Recognition of a YdhG-like domain-containing protein by a helical minibinder

The surface that the binder covered on its target, a YdhG-like domain-containing protein, consisted mainly of strands and neighbouring loops. Aromatic and aliphatic side chains lay there among hydroxyl groups, a histidine and exposed stretches of backbone.

Target sequence: MTVIDDYLKTVSPEQRKLLEEVRQEMRRLLPDAEEAISYGLPCFKVPGGVVGGFAANKNFCSYYPFSGTTLGALKSDLANYSQTLSALHFTNEKPLTKKIIKLLVAHRLKQISEGYGKKRPNRSFTANPQGIYLFGP

Starting binder, 71 residues: NLEKIIQKLVKKLIKFLAKLGIKDKKAIVKLIEKLVREYAKDSDYIFSDKEKQEIIDILLIAADVYIDKQQ

Computed backbone of the complex, before any changes:
């Protein structure tokens, strides 16, 4: 049982299944990564940083790549998905495929291996039992 | 130390986004860069390139989460 299990209990059954598919594929791609809550988001962490996170919203789920350059670098591959600034939207009608998840994870791992996003791991981020998902209201 | 700085900047960013209704990526990036620059100037703090990039990336995620939550 991980902190992401606790998060998933708080979302609707429909979105839970959708996010669980993302989580299971990320587990396959990142067997040694830590499942954590970072900045209010369920995420997968490796020693060099956060690989990616996700969340349920009212009408869609979001994948957060934790990099301002990922969506631009993968623009042609992600053309069929709605986006915000650096986040990718997905729904049951248009879920993230295993191919897309692999591309997102691989791109970020390459950034991390090149030193991008380095950060000292001197803080524990404990799962917030109240379900606070943002820095401050 | 860096986390506390980020928390302050996130709060300020969200306040501006709520007041101005900005959703344009280029405008939000410029706002983020301005907030980081103003913080450094006001606190006499010099961010390394890596710290600056980390702060910018996290502030972008905070903006994404805020905008996603509005819809």
């Amino acid at each position: 049982m991980t902190v992401i299990d606790d998060y998933l209990k708080t979302v609707s059954p429909e979105q839970r299944k959708l996010l669980e598919e993302v989580r299971q594929e990320m587990r396959r791609l990142l067997p040694d990564a830590e499942e954590a809550i970072s900045y209010g988001l369920p995420c997968f962490k490796v020693p060099g940083g956060v690989v990616g996170g996700f969340a349920a919203n009212k009408n869609f789920c979001s994948y957060y790549p934790f990099s301002g350059t990922t969506l631009g670098a993968l623009k042609s591959d992600l053309a069929n998905y709605s986006q915000t600034l650096s986040a990718l939207h997905f729904t049951n009608e248009k879920p993230l495929t295993k191919k897309i998840i692999k591309l997102l994870v691989a791109h970020r791992l390459k950034q991390i291996s090149e030193g991008y996003g380095k950060k000292r791991p001197n803080r524990s981020f404990t799962a917030n039992p109240q379900g606070i998902y943002l820095f401050g209201p | 130390n860096l986390e506390k700085i980020i928390q302050k900047l996130v709060k300020k960013l969200i306040k501006f986004l709520a007041k101005l209704g900005i959703k344009d990526k280029k405008a939000i990036v410029k706002l983020i860069e301005k907030l980081v620059r103003e913080y450094a100037k006001d606190s006499d703090y010099i961010f390394s390139d890596k710290e600056k990039q980390e702060i910018i990336d996290i502030l972008l995620i905070a903006a994404d989460v805020y905008i996603d939550k509005q819809q």

All structures and binding effects described here were model predictions, and experiments might show something different.

The binder's third helix made most of the starting contacts. Its Ile58, Ile61 and Val65 lay against a patch formed by target Tyr39, Leu41, Tyr64 and Phe66, while its Asp57, Asp64 and Asp68 made hydrogen bonds. Side chains from the second and third helices surrounded target Leu85. Each variant was made from, and compared with, the best design so far, called the template.

1. Binder Lys25 to Tyr, Val65 to Phe and Gln71 to His were together strongly disfavored by the calculation. In the template, Lys25 on the second helix had hydrogen-bonded to the backbone of target Leu85, Val65 had rested on target Leu41 and Tyr64, and the terminal Gln71 had only grazed the surface. No reliable binding geometry emerged for the variant, so crowding by the larger phenylalanine remained a conjecture.

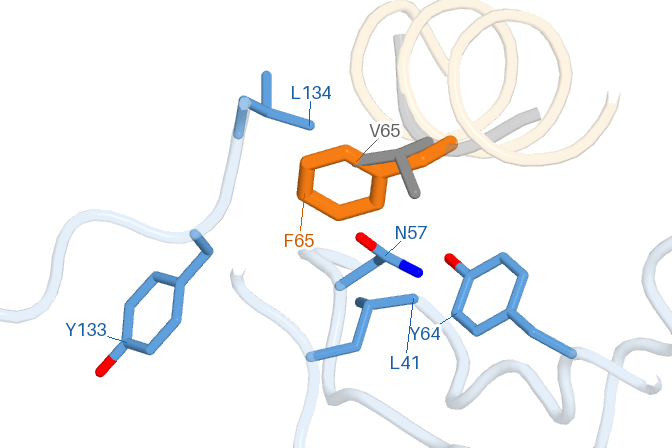
Val65 to Phe, overlaid on the template's pose near target Leu41, Asn57 and Tyr64, with the old side chain gray, the new one orange and target residues blue. Each close-up shows one of several predicted models, with close polar atoms joined by dashes; the description keeps to bonds found in a majority of the models.

2. The variant carrying Glu54 to Asp, Ile67 to His and Lys69 to Phe, all on the binder's third helix, came out far behind in the prediction. Of the original residues, only Ile67 had made a firm contact, with target Leu85. A more polar histidine may have suited that leucine poorly, but the binder could not be placed with confidence and no replacement was tested separately.

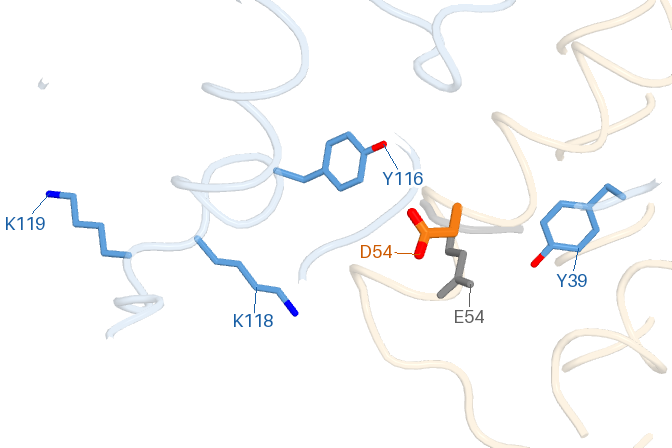
Glu54 to Asp, with target Tyr39, Tyr116, Lys118 and Lys119.

3. Binder Asp57 to Gln, made alone, underperformed in silico. The aspartate had touched target Ser67 and hydrogen-bonded to target Tyr116 and the backbone of Gly68. Glutamine kept only Gly68 as a partner, and the binder shifted, parting its Ile67 from target Leu85. A short carboxylate apparently fitted this loop better than a longer, neutral amide.

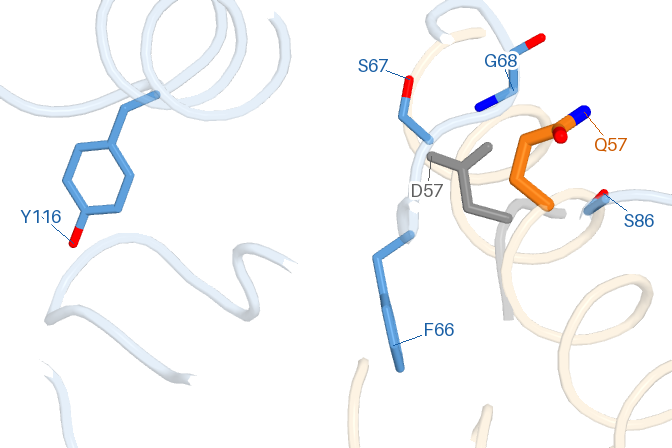
Asp57 to Gln, with target Ser67, Gly68 and Tyr116.

4. Binder Ile61 to Leu, in the middle of the third helix, came out ahead in the prediction. Isoleucine had contacted target Tyr64 and Phe66; with an adjustment of the pose, leucine retained both and also reached target Tyr39 and Leu41. The two side chains are equal in size, but leucine branches farther from the backbone, which probably let it cover more of the hydrophobic patch. This variant became the template.

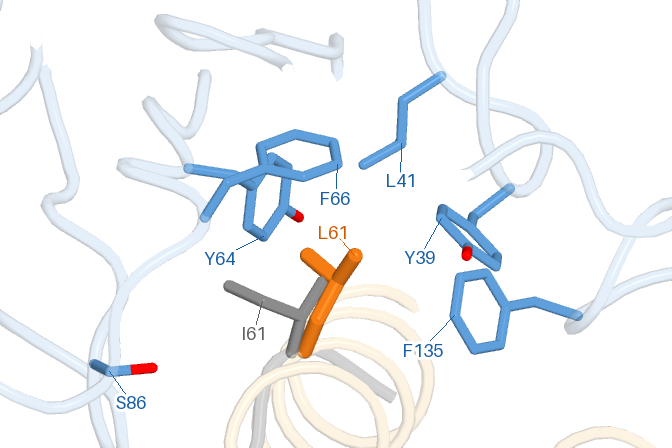
Ile61 to Leu, with target Tyr39, Leu41, Tyr64 and Phe66.

5. Pairing binder Lys12 to Leu with Ile67 to Gln gave a variant that the calculation disfavored. Position 12, on the first helix, had no lasting contact with the target in either form. Ile67 had leaned on target Thr84 and Leu85, and glutamine let go of both as the binder moved. That loss may have outweighed a new hydrogen bond from binder Asp64 to the backbone of target Ala87.

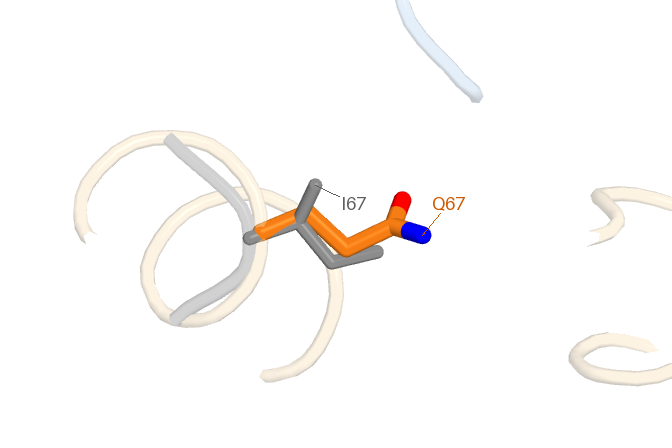
Ile67 to Gln, with the earlier binder overlaid on the new pose and no target residue near enough to draw.

6. With Val10 to Ile, Lys25 to Leu and Leu61 to Ile, the binder underperformed in silico. Its position 10 lost a contact with target Leu134, while position 25 stayed against target Leu85. The restored Ile61 touched only target Phe66, giving up Tyr39, Leu41 and Tyr64. This agreed with the preference for leucine in variant 4, although the other replacements may have contributed.

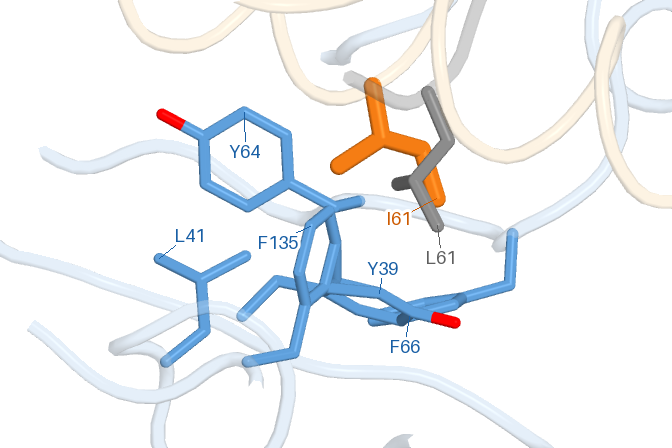
Leu61 to Ile, with target Tyr39, Leu41, Tyr64 and Phe66.

7. Binder Asp57 to Glu, Leu60 to Trp and Gln71 to Glu came out behind in the prediction. Glu57 preserved the aspartate's contacts, and Trp60 reached target Gly68 as well as Leu85. However, position 71 lost its backbone hydrogen bond to target Asn59, binder Ile28 left target Leu85, and binder Asp64 no longer nestled against target Tyr64 and Ser86. The added bulk may have displaced the helix, gaining local contact at a cost elsewhere.

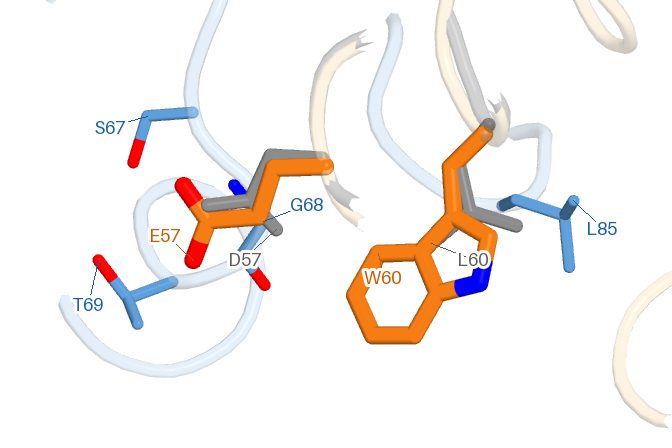
Asp57 to Glu and Leu60 to Trp near target Ser67, Gly68 and Leu85, with the earlier binder overlaid on the new pose.

8. The combination of binder Lys50 to Arg, Leu60 to Pro and Asp68 to Ser was heavily disfavored by the calculation. Asp68 had lain against target Phe60 and hydrogen-bonded to target Ser62, Tyr64 and His89, whereas serine scarcely reached the surface. Proline, which tends to distort helices, was a second plausible cause. The shifted binder gained contacts, including Arg50 with target Tyr116, but lost the hold of Leu61 on target Tyr39.

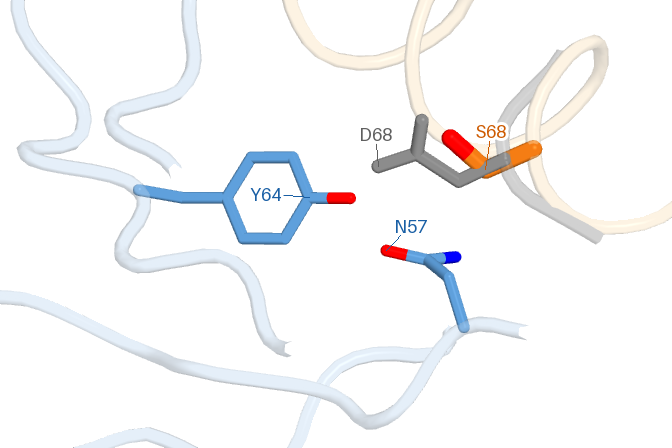
Asp68 to Ser near target Asn57 and Tyr64, with the earlier binder overlaid on the new pose.

9. Binder Asp57 to His together with Asp68 to Val underperformed by a wide margin in silico. The replacements removed two carboxylates, one bonded to the backbone of target Gly68 and the other to target Ser62, Tyr64 and His89. Losing polar anchors three helical turns apart could explain why no dependable pose was found, though this variant could not apportion the effect.

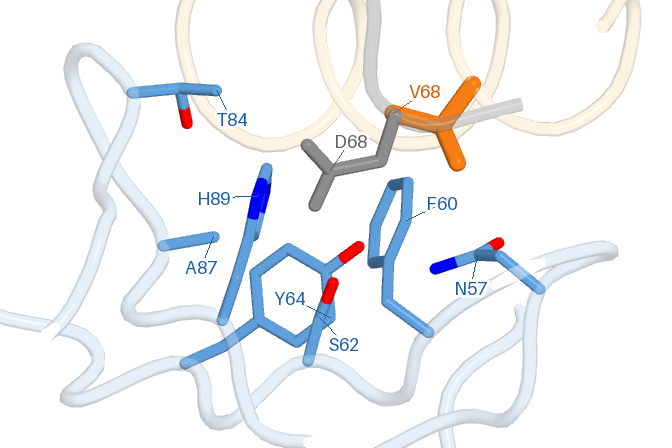
Asp68 to Val, with target Phe60, Ser62, Tyr64 and His89.

10. On its own, binder Asp68 to Leu came out far behind in the prediction. Leucine resembles aspartate in its branching but cannot accept hydrogen bonds from the target's serine, tyrosine and histidine. The placement of the binder again became uncertain, suggesting that a similar shape was no substitute for polar partners at this site.

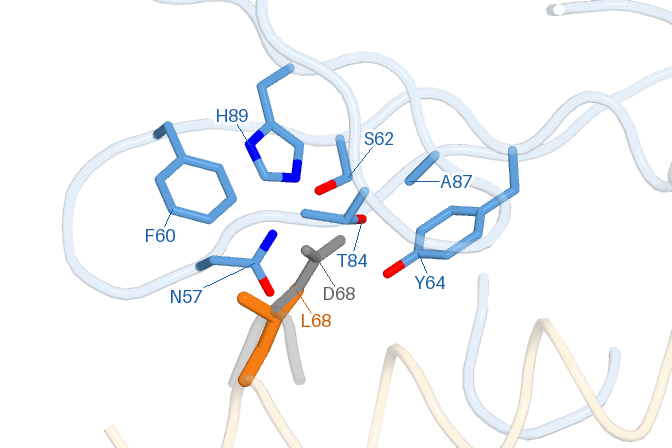
Asp68 to Leu, with target Phe60, Ser62, Tyr64 and His89.

11. Binder Asp68 to Val, now as a single replacement, was strongly disfavored by the calculation. Valine settled against target Asn57 and Phe60 but made none of the aspartate's hydrogen bonds. As the pose changed, binder Leu60, Leu61 and Asp64 lost their packing with target Leu85, Tyr39 and Tyr64, respectively. The aspartate therefore seemed to help position the whole helix.

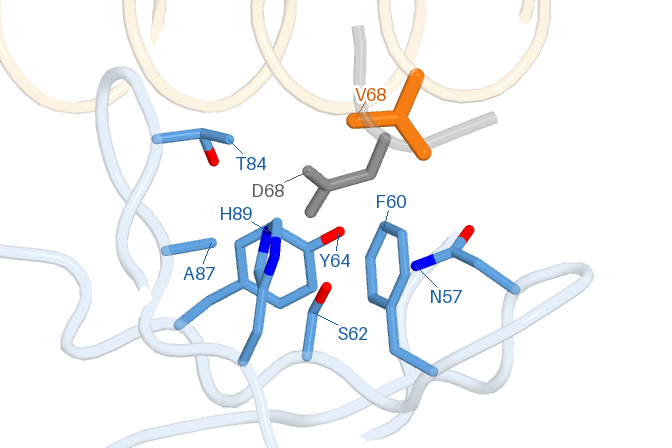
Asp68 to Val, with target Asn57, Phe60, Ser62, Tyr64 and His89.

12. A variant with binder Lys50 to Phe and Asp68 to Ser greatly underperformed in silico. Lys50 had only brushed the target, and phenylalanine found no stable partner. Ser68 again failed to bond to target Ser62, Tyr64 and His89, while binder Asp64 gained a hydrogen bond to target Tyr64 and lost one to Ser86. Polarity alone appeared insufficient at position 68, where serine lacked both the reach and the charge of aspartate.

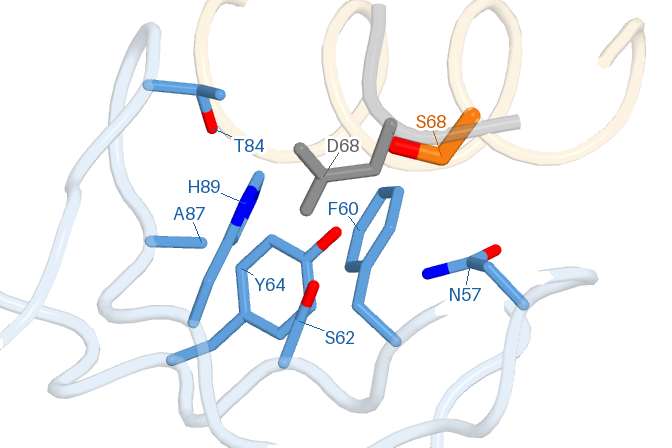
Asp68 to Ser, with target Asn57, Phe60, Ser62, Tyr64 and His89.

13. Binder Lys25 to Tyr, Ala62 to Val and Asp64 to Glu left the variant far behind in the prediction. Tyr25 added a contact with target Thr84, and Val62 one with target Tyr39. Asp64 had fitted closely against the target loop from Thr84 to Ala87; glutamate kept much of this but lost target Tyr64 and the bond to the Ser86 side chain. Binder Asp57 also detached from target Ser67 and Gly68, perhaps because the larger residues pushed the helix aside.

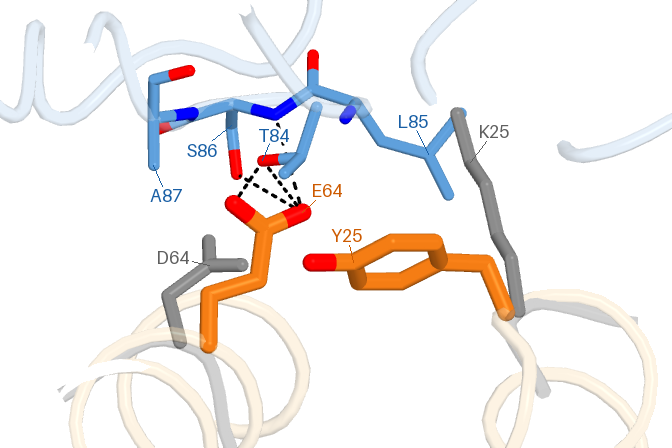
Asp64 to Glu and Lys25 to Tyr near target Thr84, Leu85, Ser86 and Ala87, with the earlier binder overlaid on the new pose.

14. Binder Glu54 to Asp and Asp64 to Glu, both of which conserved charge, were sharply disfavored by the calculation. Position 54 gave up only glancing contacts with target Lys118 and Lys119. Glu64 still bonded to target Thr84 and the backbone of Leu85, but no longer to Ser86. Although never tested alone, glutamate seemed in both variants too long for the space beside this loop.

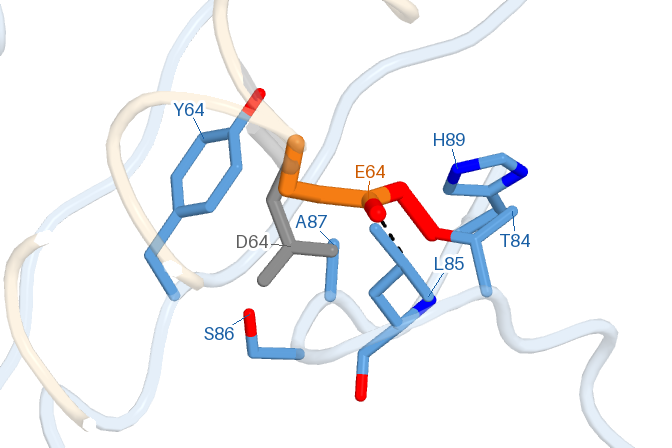
Asp64 to Glu, with target Tyr64, Thr84, Leu85, Ser86 and Ala87.

15. With Leu60 to Ala and Asp64 to Ser, the binder outperformed the template in silico. Alanine still touched target Leu85. Serine gave up some of the aspartate's contacts but kept hydrogen bonds to target Thr84 and the backbone of Ser86. In the altered pose, binder Lys25 bonded to target Gln83 and binder Val29 met target Leu85, so the smaller side chains may have let the second helix approach the loop. Neither could be credited separately, and both passed into the new template.

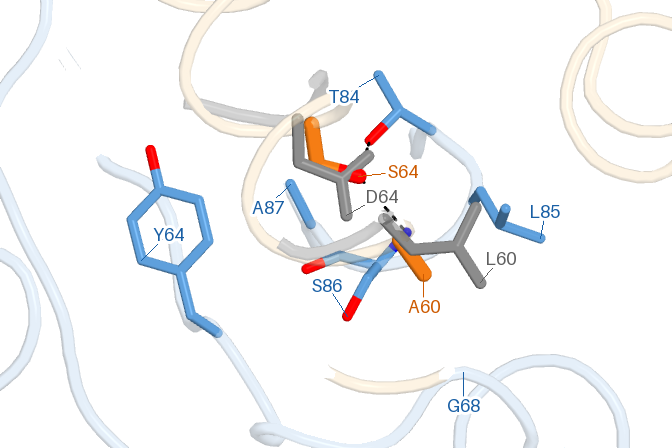
Asp64 to Ser and Leu60 to Ala, with target Thr84, Leu85, Ser86 and Ala87.

16. Binder Arg37 to Lys, Lys52 to Leu and Ile67 to Gln were jointly favored by the calculation. Positions 37 and 52 had lacked stable partners; now Leu52 lay against target Phe125, a natural pairing of nonpolar groups, and Lys37 skimmed target Phe125 and Pro129. Gln67 rested on target Thr84, which isoleucine had only grazed. The binder shifted, bringing its Val29 and Ile56 onto target Phe135 while its Gln71 lost the backbone bond to target Asn59. Broader hydrophobic contact was a plausible explanation, and all three replacements were kept. Gln67 had also appeared in the disfavored variant 5, so its own effect remained unresolved.

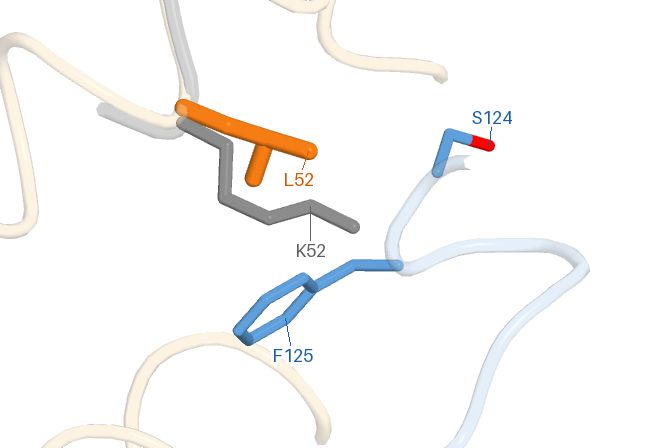
Lys52 to Leu near target Ser124 and Phe125, with the earlier binder overlaid on the new pose.

Variant 16 was the best design overall and came out far ahead of the starting binder in the prediction, with a confidently modelled interface. It carried Arg37 to Lys, Lys52 to Leu, Leu60 to Ala, Ile61 to Leu, Asp64 to Ser and Ile67 to Gln.

Final binder: NLEKIIQKLVKKLIKFLAKLGIKDKKAIVKLIEKLVKEYAKDSDYIFSDKELQEIIDILALAASVYQDKQQ

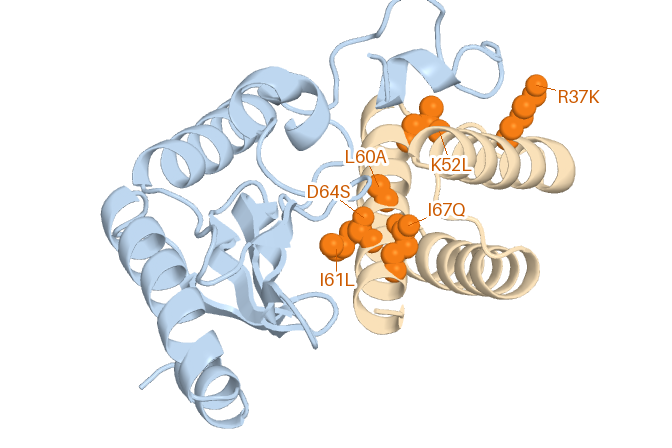
The whole final complex, with the target pale blue, the binder pale orange and the side chains that differ from the start as orange spheres.

Against this target, the predictions favored a third helix that presented a hydrophobic centre between two aspartates. The clearest preference was for binder Asp68, bonded to target Ser62, Tyr64 and His89, with Asp57 holding the backbone of target Gly68. Between them, leucine was preferred to isoleucine at binder position 61, where it shared the target's Tyr39, Leu41, Tyr64 and Phe66 patch with binder Ile58 and Val65. Beside the target's Leu85 loop, the favored combination was small: alanine at binder position 60 and a hydrogen-bonding serine at 64. Nonpolar binder residues at 29, 52 and 56 extended the interface to target Phe125 and Phe135, although their individual worth was not isolated.

The predictions argued against nonpolar residues at binder position 68 and against glutamine at 57. On the less direct evidence of combined replacements, they also disfavored serine at 68, glutamate or histidine at 57, glutamate at 64, and tryptophan or proline at 60.